The target is the CatB-related O-acetyltransferase of Bacteroides salyersiae.

Target sequence: MRFEFLFRNRFCRGIIAIYHTYFSFKRSSLAYCHESVRIGTPFIVGNPKNVFLYENVSIGGGEISATNAKFIMKKNSVCSSGLMVRTGNHYQEVGKLFRLIDDAYKLEHGLVEKFDKDVVVEEDVWLGVNVTLLSGVTVGRGAIVAAGSVVTKDVPPYSVVGGVPARFIKFKWPLEDILKHERIIYTVDERISENKLVEIVGQYCK

Starting nanobody binder, numbered sequentially along its chain: QVQLVETGGGLVQPGGSLRLSCTASGFTFSKDFNTWYRQAPGKQRELVAVIAPEDGGTNYTDSVRGRFTISRDNTKNMVYLQMNSLKPEDTAVYYCNVVTKDSWGQGTQVTVSS

Predicted complex (target, then binder):
Amino acid sequence: MRFEFLFRNRFCRGIIAIYHTYFSFKRSSLAYCHESVRIGTPFIVGNPKNVFLYENVSIGGGEISATNAKFIMKKNSVCSSGLMVRTGNHYQEVGKLFRLIDDAYKLEHGLVEKFDKDVVVEEDVWLGVNVTLLSGVTVGRGAIVAAGSVVTKDVPPYSVVGGVPARFIKFKWPLEDILKHERIIYTVDERISENKLVEIVGQYCK
Amino acid sequence: QVQLVETGGGLVQPGGSLRLSCTASGFTFSKDFNTWYRQAPGKQRELVAVIAPEDGGTNYTDSVRGRFTISRDNTKNMVYLQMNSLKPEDTAVYYCNVVTKDSWGQGTQVTVSS
Repeated sequence: MRFEFLFRNRFCRGIIAIYHTYFSFKRSSLAYCHESVRIGTPFIVGNPKNVFLYENVSIGGGEISATNAKFIMKKNSVCSSGLMVRTGNHYQEVGKLFRLIDDAYKLEHGLVEKFDKDVVVEEDVWLGVNVTLLSGVTVGRGAIVAAGSVVTKDVPPYSVVGGVPARFIKFKWPLEDILKHERIIYTVDERISENKLVEIVGQYCK
Repeated sequence: QVQLVETGGGLVQPGGSLRLSCTASGFTFSKDFNTWYRQAPGKQRELVAVIAPEDGGTNYTDSVRGRFTISRDNTKNMVYLQMNSLKPEDTAVYYCNVVTKDSWGQGTQVTVSS
């Protein structure tokens, strides 16, 4: 009787621990999570008060580590499963072992802002399954990041990128259609300037 | 160029109230997330409250939930933090911030002491 009670109590604790591991994520723990945001499981967030999820964002699951910097995912952006985000980066120093250069070392030596940088996903971005976003990258409005990519540098607006490390493949549309899309979808205050878009597309189409 | 100015700080007894204000030049608050952060001496800057663009949805860090209220007046282009039931641990410099612009004001000191 006591043995069966103790066994059932340990079994119940095991089930509770499994439940909390996979289902304990709370949206209110984020800095902001709009009520329209959809999040798949499992979803693990380190430093959740550095994470901002705008309206109509969808994340099919993954892991976000927002160390000393923010993760911001803007309106209507969608990620498939397996999203990996790291705002933190490691400083390396000649003559010092890696494990001796931690966040405390970076803070004491004024290195936090240099190595821990925001990750921003702009509006209307599509991130494929198992995409990794590294410290300091911005994924430009309307971009597509191919499945399995590791993004180490900024992604131009309206571009398709992919690979490890991710590289430019093409723009989604000809410049004229990008400009038309901007005029239809965004107000004058919200638009990327046409001169800036001309410049960006010109850099990649030669 | 975005400039943010915080006002309304001061010395207050525990249990008291203060209302902080944030004004901006060169920016419209309703278009982006607006946040309040605070930094106590020797500590990292921490999030206090968030208000969303458009619909004005809010969130708070657990230590202030139910005591602090963030709000925005779109006609005056101002963001507020109403702080009630103040505790000594609320003592800090308070900063308003616009998340998408990474813009910070100079801050306003709040001191809660008997």

Nothing here is measured in an assay: every structure and every effect on binding is a model's prediction.

The binder's Phe33, in CDR1, rests against target Tyr32 and Tyr54, while its Asp102, in CDR3, forms a salt bridge with target Lys70 but lies near the like-charged Asp118. Does predicted binding rise after Phe33→His and Asp102→Ser?

Yes, it rises, and this variant becomes the current lead. His33 keeps both tyrosine contacts, and Ser102 only grazes Asp118. Relief of charge repulsion may outweigh the lost salt bridge, and a polar ring may suit the tyrosines, but this variant cannot separate the two effects.

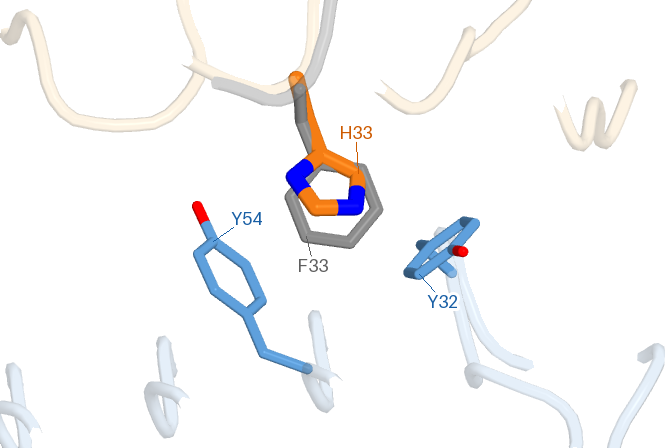
Phe33→His beside target Tyr32 and Tyr54, with the old side chain gray, the new one orange and target residues blue. Throughout, dashed lines are the polar contacts of just the one model drawn; the text goes by what most predictions agree on, which may be fewer bonds.

In CDR2, binder Glu54 pairs with target Lys75, close to the target's negative Glu55, and binder Ser102 brushes Asp118. Would Glu54→Gly with Ser102→Thr make modelled binding worse or better?

Far worse. The model can no longer place the binder with confidence. Glycine gives up the salt bridge and may loosen the loop, though the bulkier threonine could also contribute.

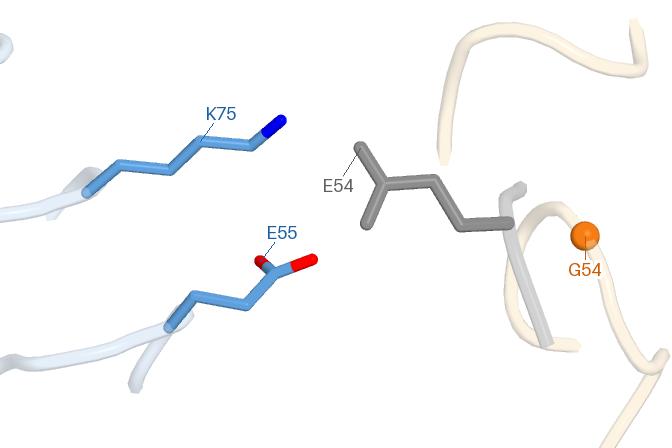
Glu54→Gly with target Glu55 and Lys75.

Does Glu54→His alone, replacing the binder's acid between target Lys75 and Glu55, reduce predicted affinity?

Yes, it seems to decrease sharply. His54 finds no lasting partner, and binder Gln44 leaves target Leu107, although His33 gains a hydrogen bond to target Tyr54. Both replacements of Glu54 remove its negative charge, suggesting that attraction to Lys75 matters more here than repulsion from Glu55.

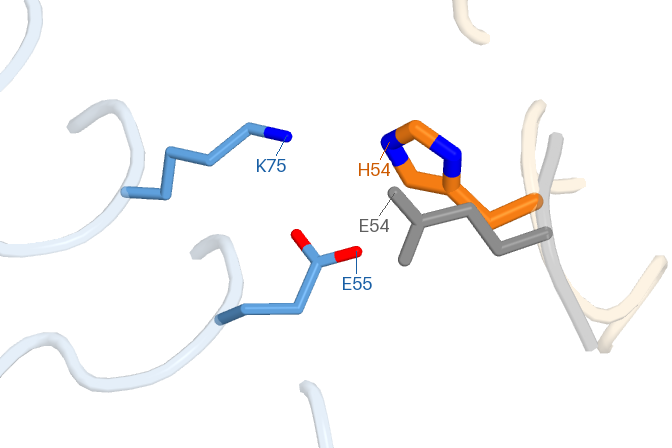
Glu54→His with target Glu55 and Lys75.

Binder His33 sits against target Tyr32 and Tyr54. Does computed binding rise after the reversion His33→Phe?

No, it falls. Phenylalanine touches both tyrosines and also target Phe52, but the binder's Gln44 loses its contact with Leu107. This substitution isolates a preference for histidine, perhaps because its smaller ring can hydrogen-bond with a tyrosine hydroxyl.

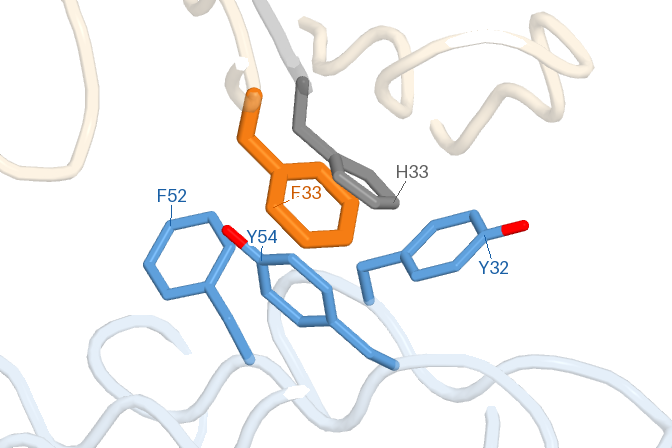
His33→Phe among target Tyr32, Phe52 and Tyr54.

The binder's Asp32, in CDR1, hydrogen-bonds to target Tyr54. Hypothetically, would Asp32→Glu make predicted binding worse or better?

Better, and Glu32 joins the current lead. Surprisingly, it has no consistent target contact, while the backbone of binder Gly56 gains a hydrogen bond to target Tyr32. The longer acid may let the loops settle differently, but its own contacts do not explain the gain.

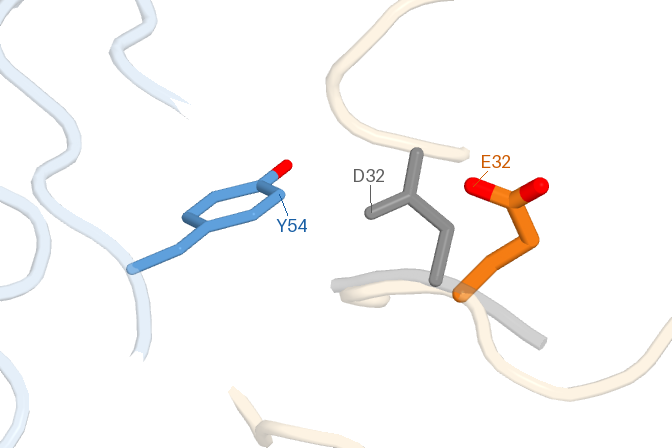
Asp32→Glu near target Tyr54.

Besides that bond from Gly56, CDR2 offers Asn59, which hydrogen-bonds to the backbone of target Leu30 and Ala31 and leans on Ala31. Do Gly56→Lys and Asn59→Gly reduce the binder's expected affinity?

Yes, it seems to drop steeply, and no reliable complex emerges. Glycine at 59 has no side-chain amide to grip the target backbone, and lysine at 56 may strain a turn that suits glycine. Either could be responsible.

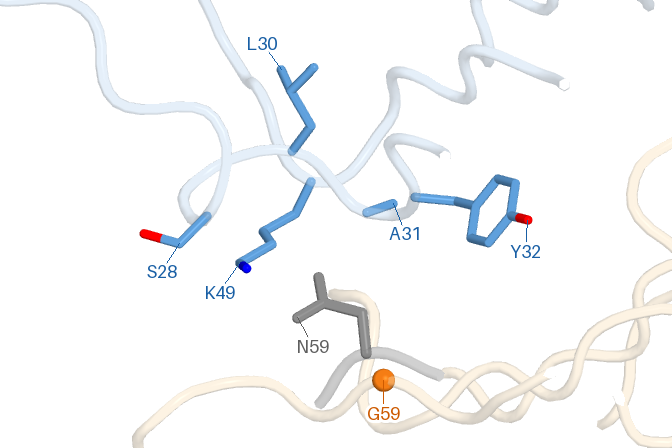
Asn59→Gly beside target Ser28, Leu30, Ala31, Tyr32 and Lys49.

Binder His33 contacts target Tyr32 and Tyr54, and Val50 in CDR2 contacts Tyr32 and Phe52. Binder Gly57 skims Tyr32, while Thr100 in CDR3 lightly touches target Tyr54, Ile72 and Lys74. Does predicted binding rise after His33→Phe, Val50→Asp, Gly57→Ser and Thr100→Ala?

No, it falls a long way, leaving the binder's position uncertain. Phe33 is already unfavorable alone, and burying aspartate against aromatic rings is probably costly. The other substitutions cannot be judged separately.

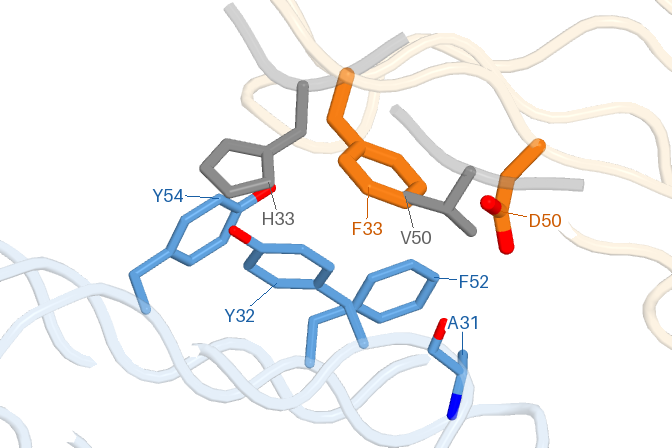
His33→Phe and Val50→Asp with target Ala31, Tyr32, Phe52 and Tyr54.

Binder Val50, Ala52 and Gly56 all meet target Tyr32, with Val50 also on Phe52. Binder Val99, in CDR3, nestles against target Phe52 and Ile72 and bonds through its backbone to Lys70. Would Val50→Asn, Ala52→Gly, Gly56→Ala and Val99→Leu make modelled binding worse or better?

Much worse, with no dependable binding geometry. The first two substitutions strip nonpolar surface from the aromatic patch, alanine may hinder the turn, and leucine may crowd the space valine fills. None is isolated as the cause.

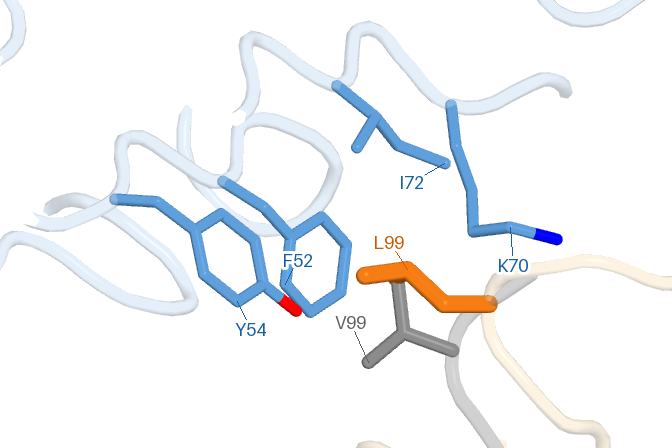
Val99→Leu with target Phe52, Tyr54, Lys70 and Ile72.

The binder's Pro53, in CDR2, makes no regular contact with the target. Does Pro53→Ser reduce predicted affinity?

Yes, it seems to decrease greatly. Serine makes no regular contact either, yet two backbone hydrogen bonds disappear: binder Gly56 to target Tyr32, and binder Val99 to target Lys70. Proline's rigid ring probably holds CDR2 in a shape on which the wider interface depends.

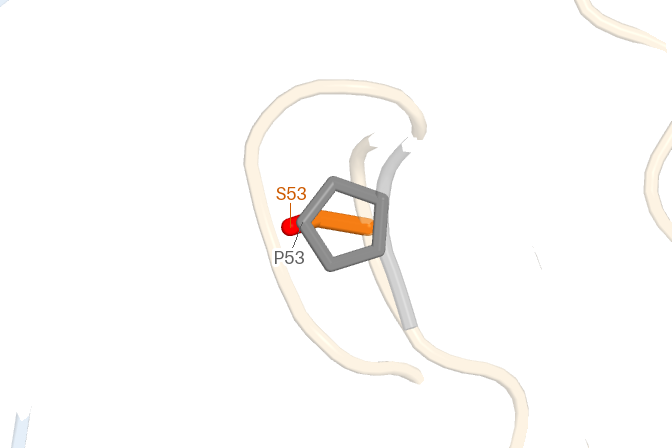
Pro53→Ser, with no target residue close enough to be drawn.

Binder Gly57 grazes target Tyr32, and binder Val99 lies on Phe52 and Ile72 while bonding to Lys70. Does computed binding rise after Gly57→Val and Val99→Pro?

No, it falls heavily. Val57 still only grazes Tyr32, and Pro99 keeps valine's partners. Binder Gln44, Glu54 and Asn97 even gain contacts with target Asn68, Lys75 and Lys70, respectively. However, binder Val50 leaves Tyr32 and Phe52, and Gly56 loses its hydrogen bond. Both substitutions restrict the backbone, so distorted loops are a plausible explanation.

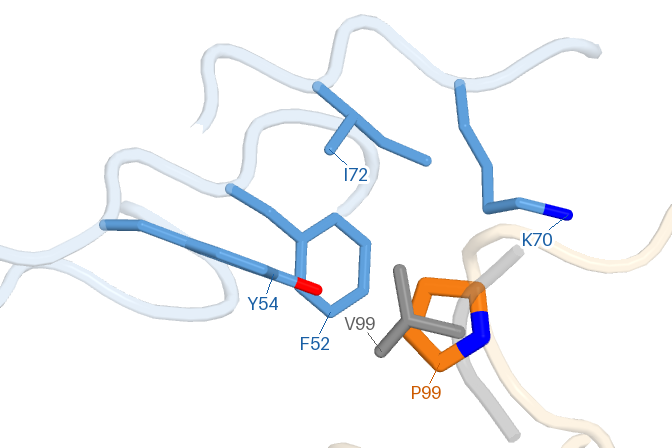
Val99→Pro with target Phe52, Tyr54, Lys70 and Ile72.

Binder Val50 covers target Tyr32 and Phe52, and binder Asn59 holds the backbone of Leu30 and Ala31. Would Val50→Ala with Asn59→Lys make predicted binding worse or better?

Worse. Ala50 loses touch with the target. Lys59 bonds to the backbone of target Ser28 and Leu30 and rests on Ala31, but brings a positive charge near Lys49. Binder His33 gains contacts with Phe52 and Tyr54, while Ala52 and Gly56 let go of Tyr32. A looser fit around that tyrosine and the new repulsion may both contribute.

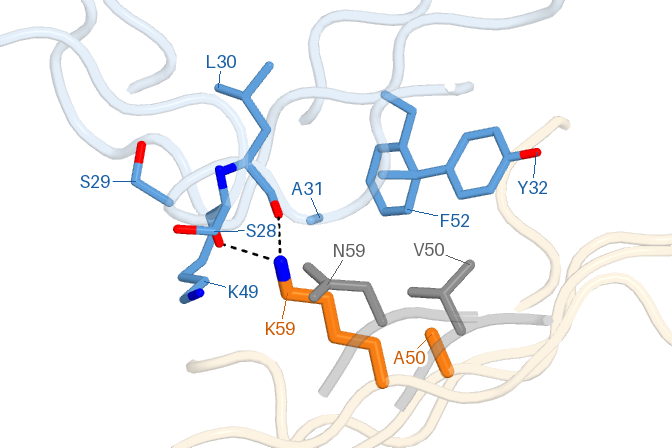
Asn59→Lys and Val50→Ala with target Ser28, Ser29, Leu30, Ala31, Tyr32, Lys49 and Phe52.

Binder Thr35, Val50 and Val99 surround target Phe52, and binder Thr100 brushes Tyr54, Ile72 and Lys74. Do Thr35→Val, Val50→Ala, Val99→Leu and Thr100→Ser reduce expected affinity?

Yes, it seems to plunge, and the model settles on no trustworthy arrangement. Each substitution is chemically modest, but three reshape the cradle around one aromatic ring, which may be more than it tolerates.

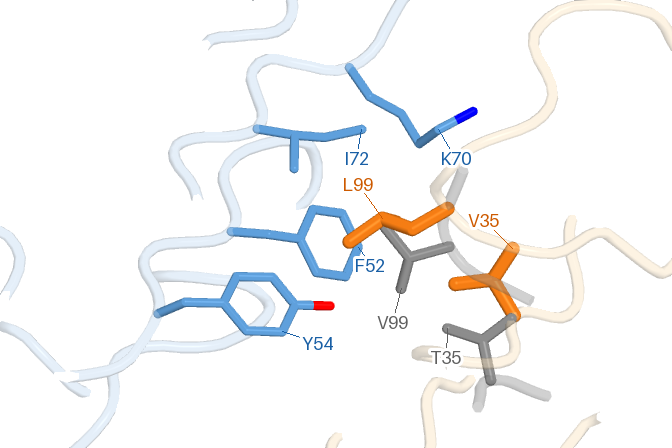
Val99→Leu and Thr35→Val with target Phe52, Tyr54, Lys70 and Ile72.

The binder's Phe29, in CDR1, has no persistent target partner. Does predicted binding rise after Phe29→Leu?

No, it falls markedly. Leu29 also stays clear of the target, but the interface shifts. Binder His33, Gln44 and Arg45 gain contacts with target Tyr54, Asn68 and Glu113, respectively, while Val50 and Gly56 lose theirs on the aromatic patch. Position 29 commonly supports CDR1 from within, so the effect is probably indirect and may depend on the rest of the binder.

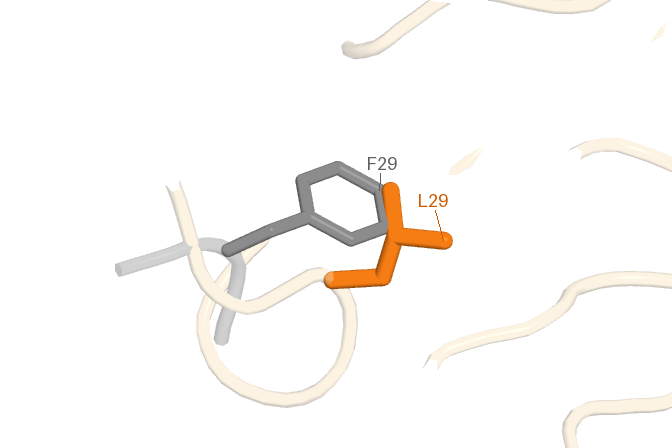
Phe29→Leu, with the old binder laid onto the new pose and no target residue close enough to be drawn.

Binder Gly57 skims target Tyr32, Val99 fits against Phe52 and Ile72, Thr100 lightly meets Tyr54, Ile72 and Lys74, and Lys101 just reaches Lys70. Would Gly57→Arg, Val99→Tyr, Thr100→Ser and Lys101→Tyr make modelled binding worse or better?

Far worse, and no convincing docked structure results. Arginine and two tyrosines add considerable bulk. Crowding at position 99 is a reasonable suspect, though the combination prevents a firm assignment.

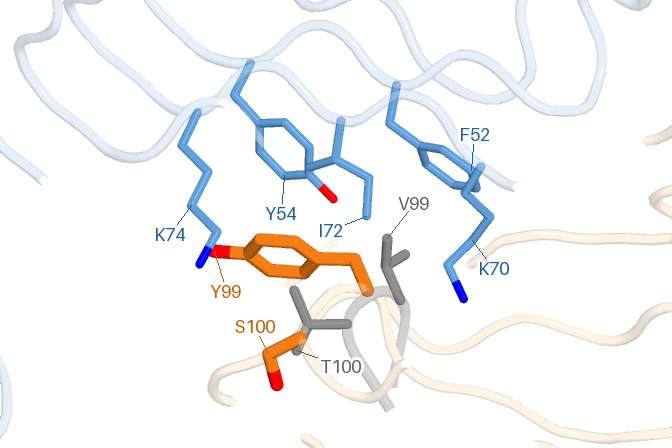
Val99→Tyr and Thr100→Ser with target Phe52, Tyr54, Lys70, Ile72 and Lys74.

Binder Phe29 and Val98 lack stable target contacts, Thr100 brushes target Tyr54, Ile72 and Lys74, and Lys101 brushes Lys70. Do Phe29→Leu, Val98→Ile, Thr100→Ser and Lys101→Pro reduce predicted affinity?

No, it seems to increase, and all four enter the current lead. Ser100 sits against Ile72 and hydrogen-bonds to Lys74, Ile98 grazes Lys70, and Leu29 and Pro101 stay off the target. Binder Glu32 and His33 both gain hydrogen bonds to target Tyr54, although Val50 and Gly56 release Tyr32. Proline may stiffen CDR3 while removing a positive charge near Lys70. Credit belongs to the combination, since Leu29 alone is unfavorable and Ser100 also appears in poorer variants.

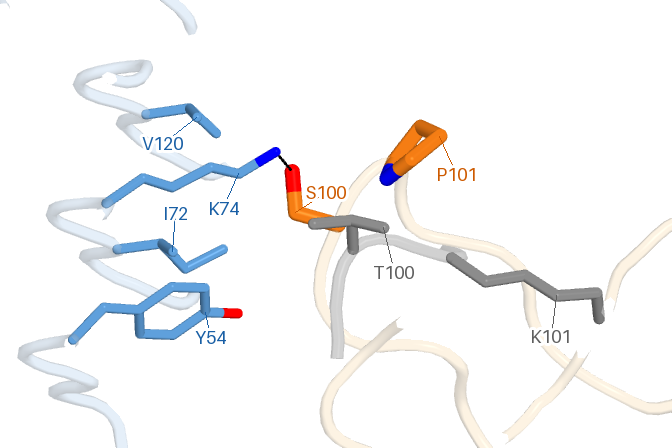
Thr100→Ser and Lys101→Pro with target Tyr54, Ile72, Lys74 and Val120.

Binder Glu32 now bonds to and lies against target Tyr54, Ala52 touches Tyr32, Asn59 grips the backbone of Ser28, Leu30 and Ala31, and Ser100 meets Ile72 and Lys74. Does computed binding rise after Glu32→Leu, Ala52→Gly, Asn59→Leu and Ser100→Ile?

No, it falls drastically, and the binder's placement becomes doubtful. Three hydrogen-bonding side chains turn nonpolar, and a methyl group beside Tyr32 disappears. The added hydrophobic surface probably cannot replace those specific interactions.

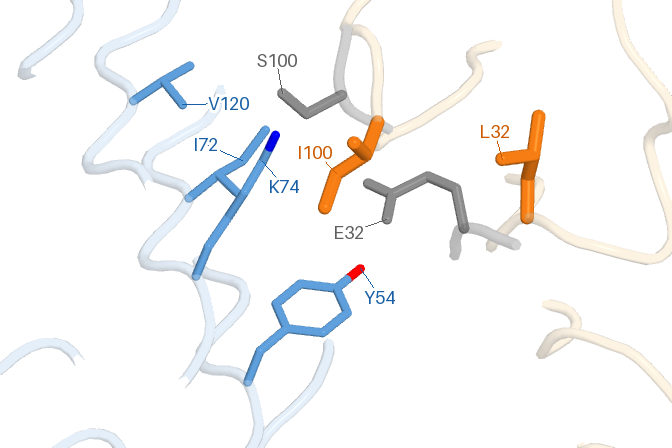
Ser100→Ile and Glu32→Leu with target Tyr54, Ile72, Lys74 and Val120.

The best design overall carries Phe29→Leu, Asp32→Glu, Phe33→His, Val98→Ile, Thr100→Ser, Lys101→Pro and Asp102→Ser. It is predicted to bind far better than the starting nanobody, with a confidently modelled interface.

Final sequence: QVQLVETGGGLVQPGGSLRLSCTASGFTLSKEHNTWYRQAPGKQRELVAVIAPEDGGTNYTDSVRGRFTISRDNTKNMVYLQMNSLKPEDTAVYYCNIVSPSSWGQGTQVTVSS

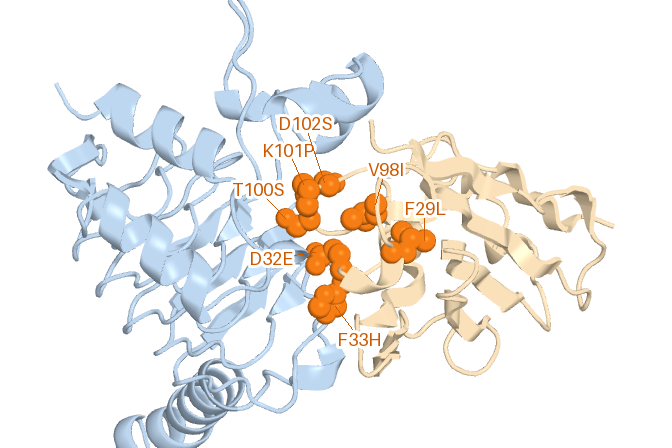
The whole final complex, with the target pale blue, the binder pale orange and side chains that differ from the start as orange spheres.

What does this target want from a binder? The predictions favor a close fit around its Tyr32, Phe52, Tyr54 and Ile72, using compact side chains at binder Thr35, Ala52 and Val99, with hydrogen-bonding Glu32 and His33 facing Tyr54. Around that patch they favor small, neutral polar groups: binder Asn59 for the target's backbone at Ser28, Leu30 and Ala31, Ser100 for Lys74, and Asn97 and Ser102 for Lys70. Binder Gln44 and Leu47 extend the contact through the framework, and binder Lys31 and Arg45 form salt bridges with target Asp189 and Glu113, though none of these four is varied.

The predictions also favor keeping the binder's Pro53 and Glu54, even though neither is a final contact. On the weaker evidence of combined substitutions, they argue against replacing Val50 or the glycines at 56 and 57, enlarging Val99, placing like charges together, or trading hydrogen-bonding side chains for nonpolar ones.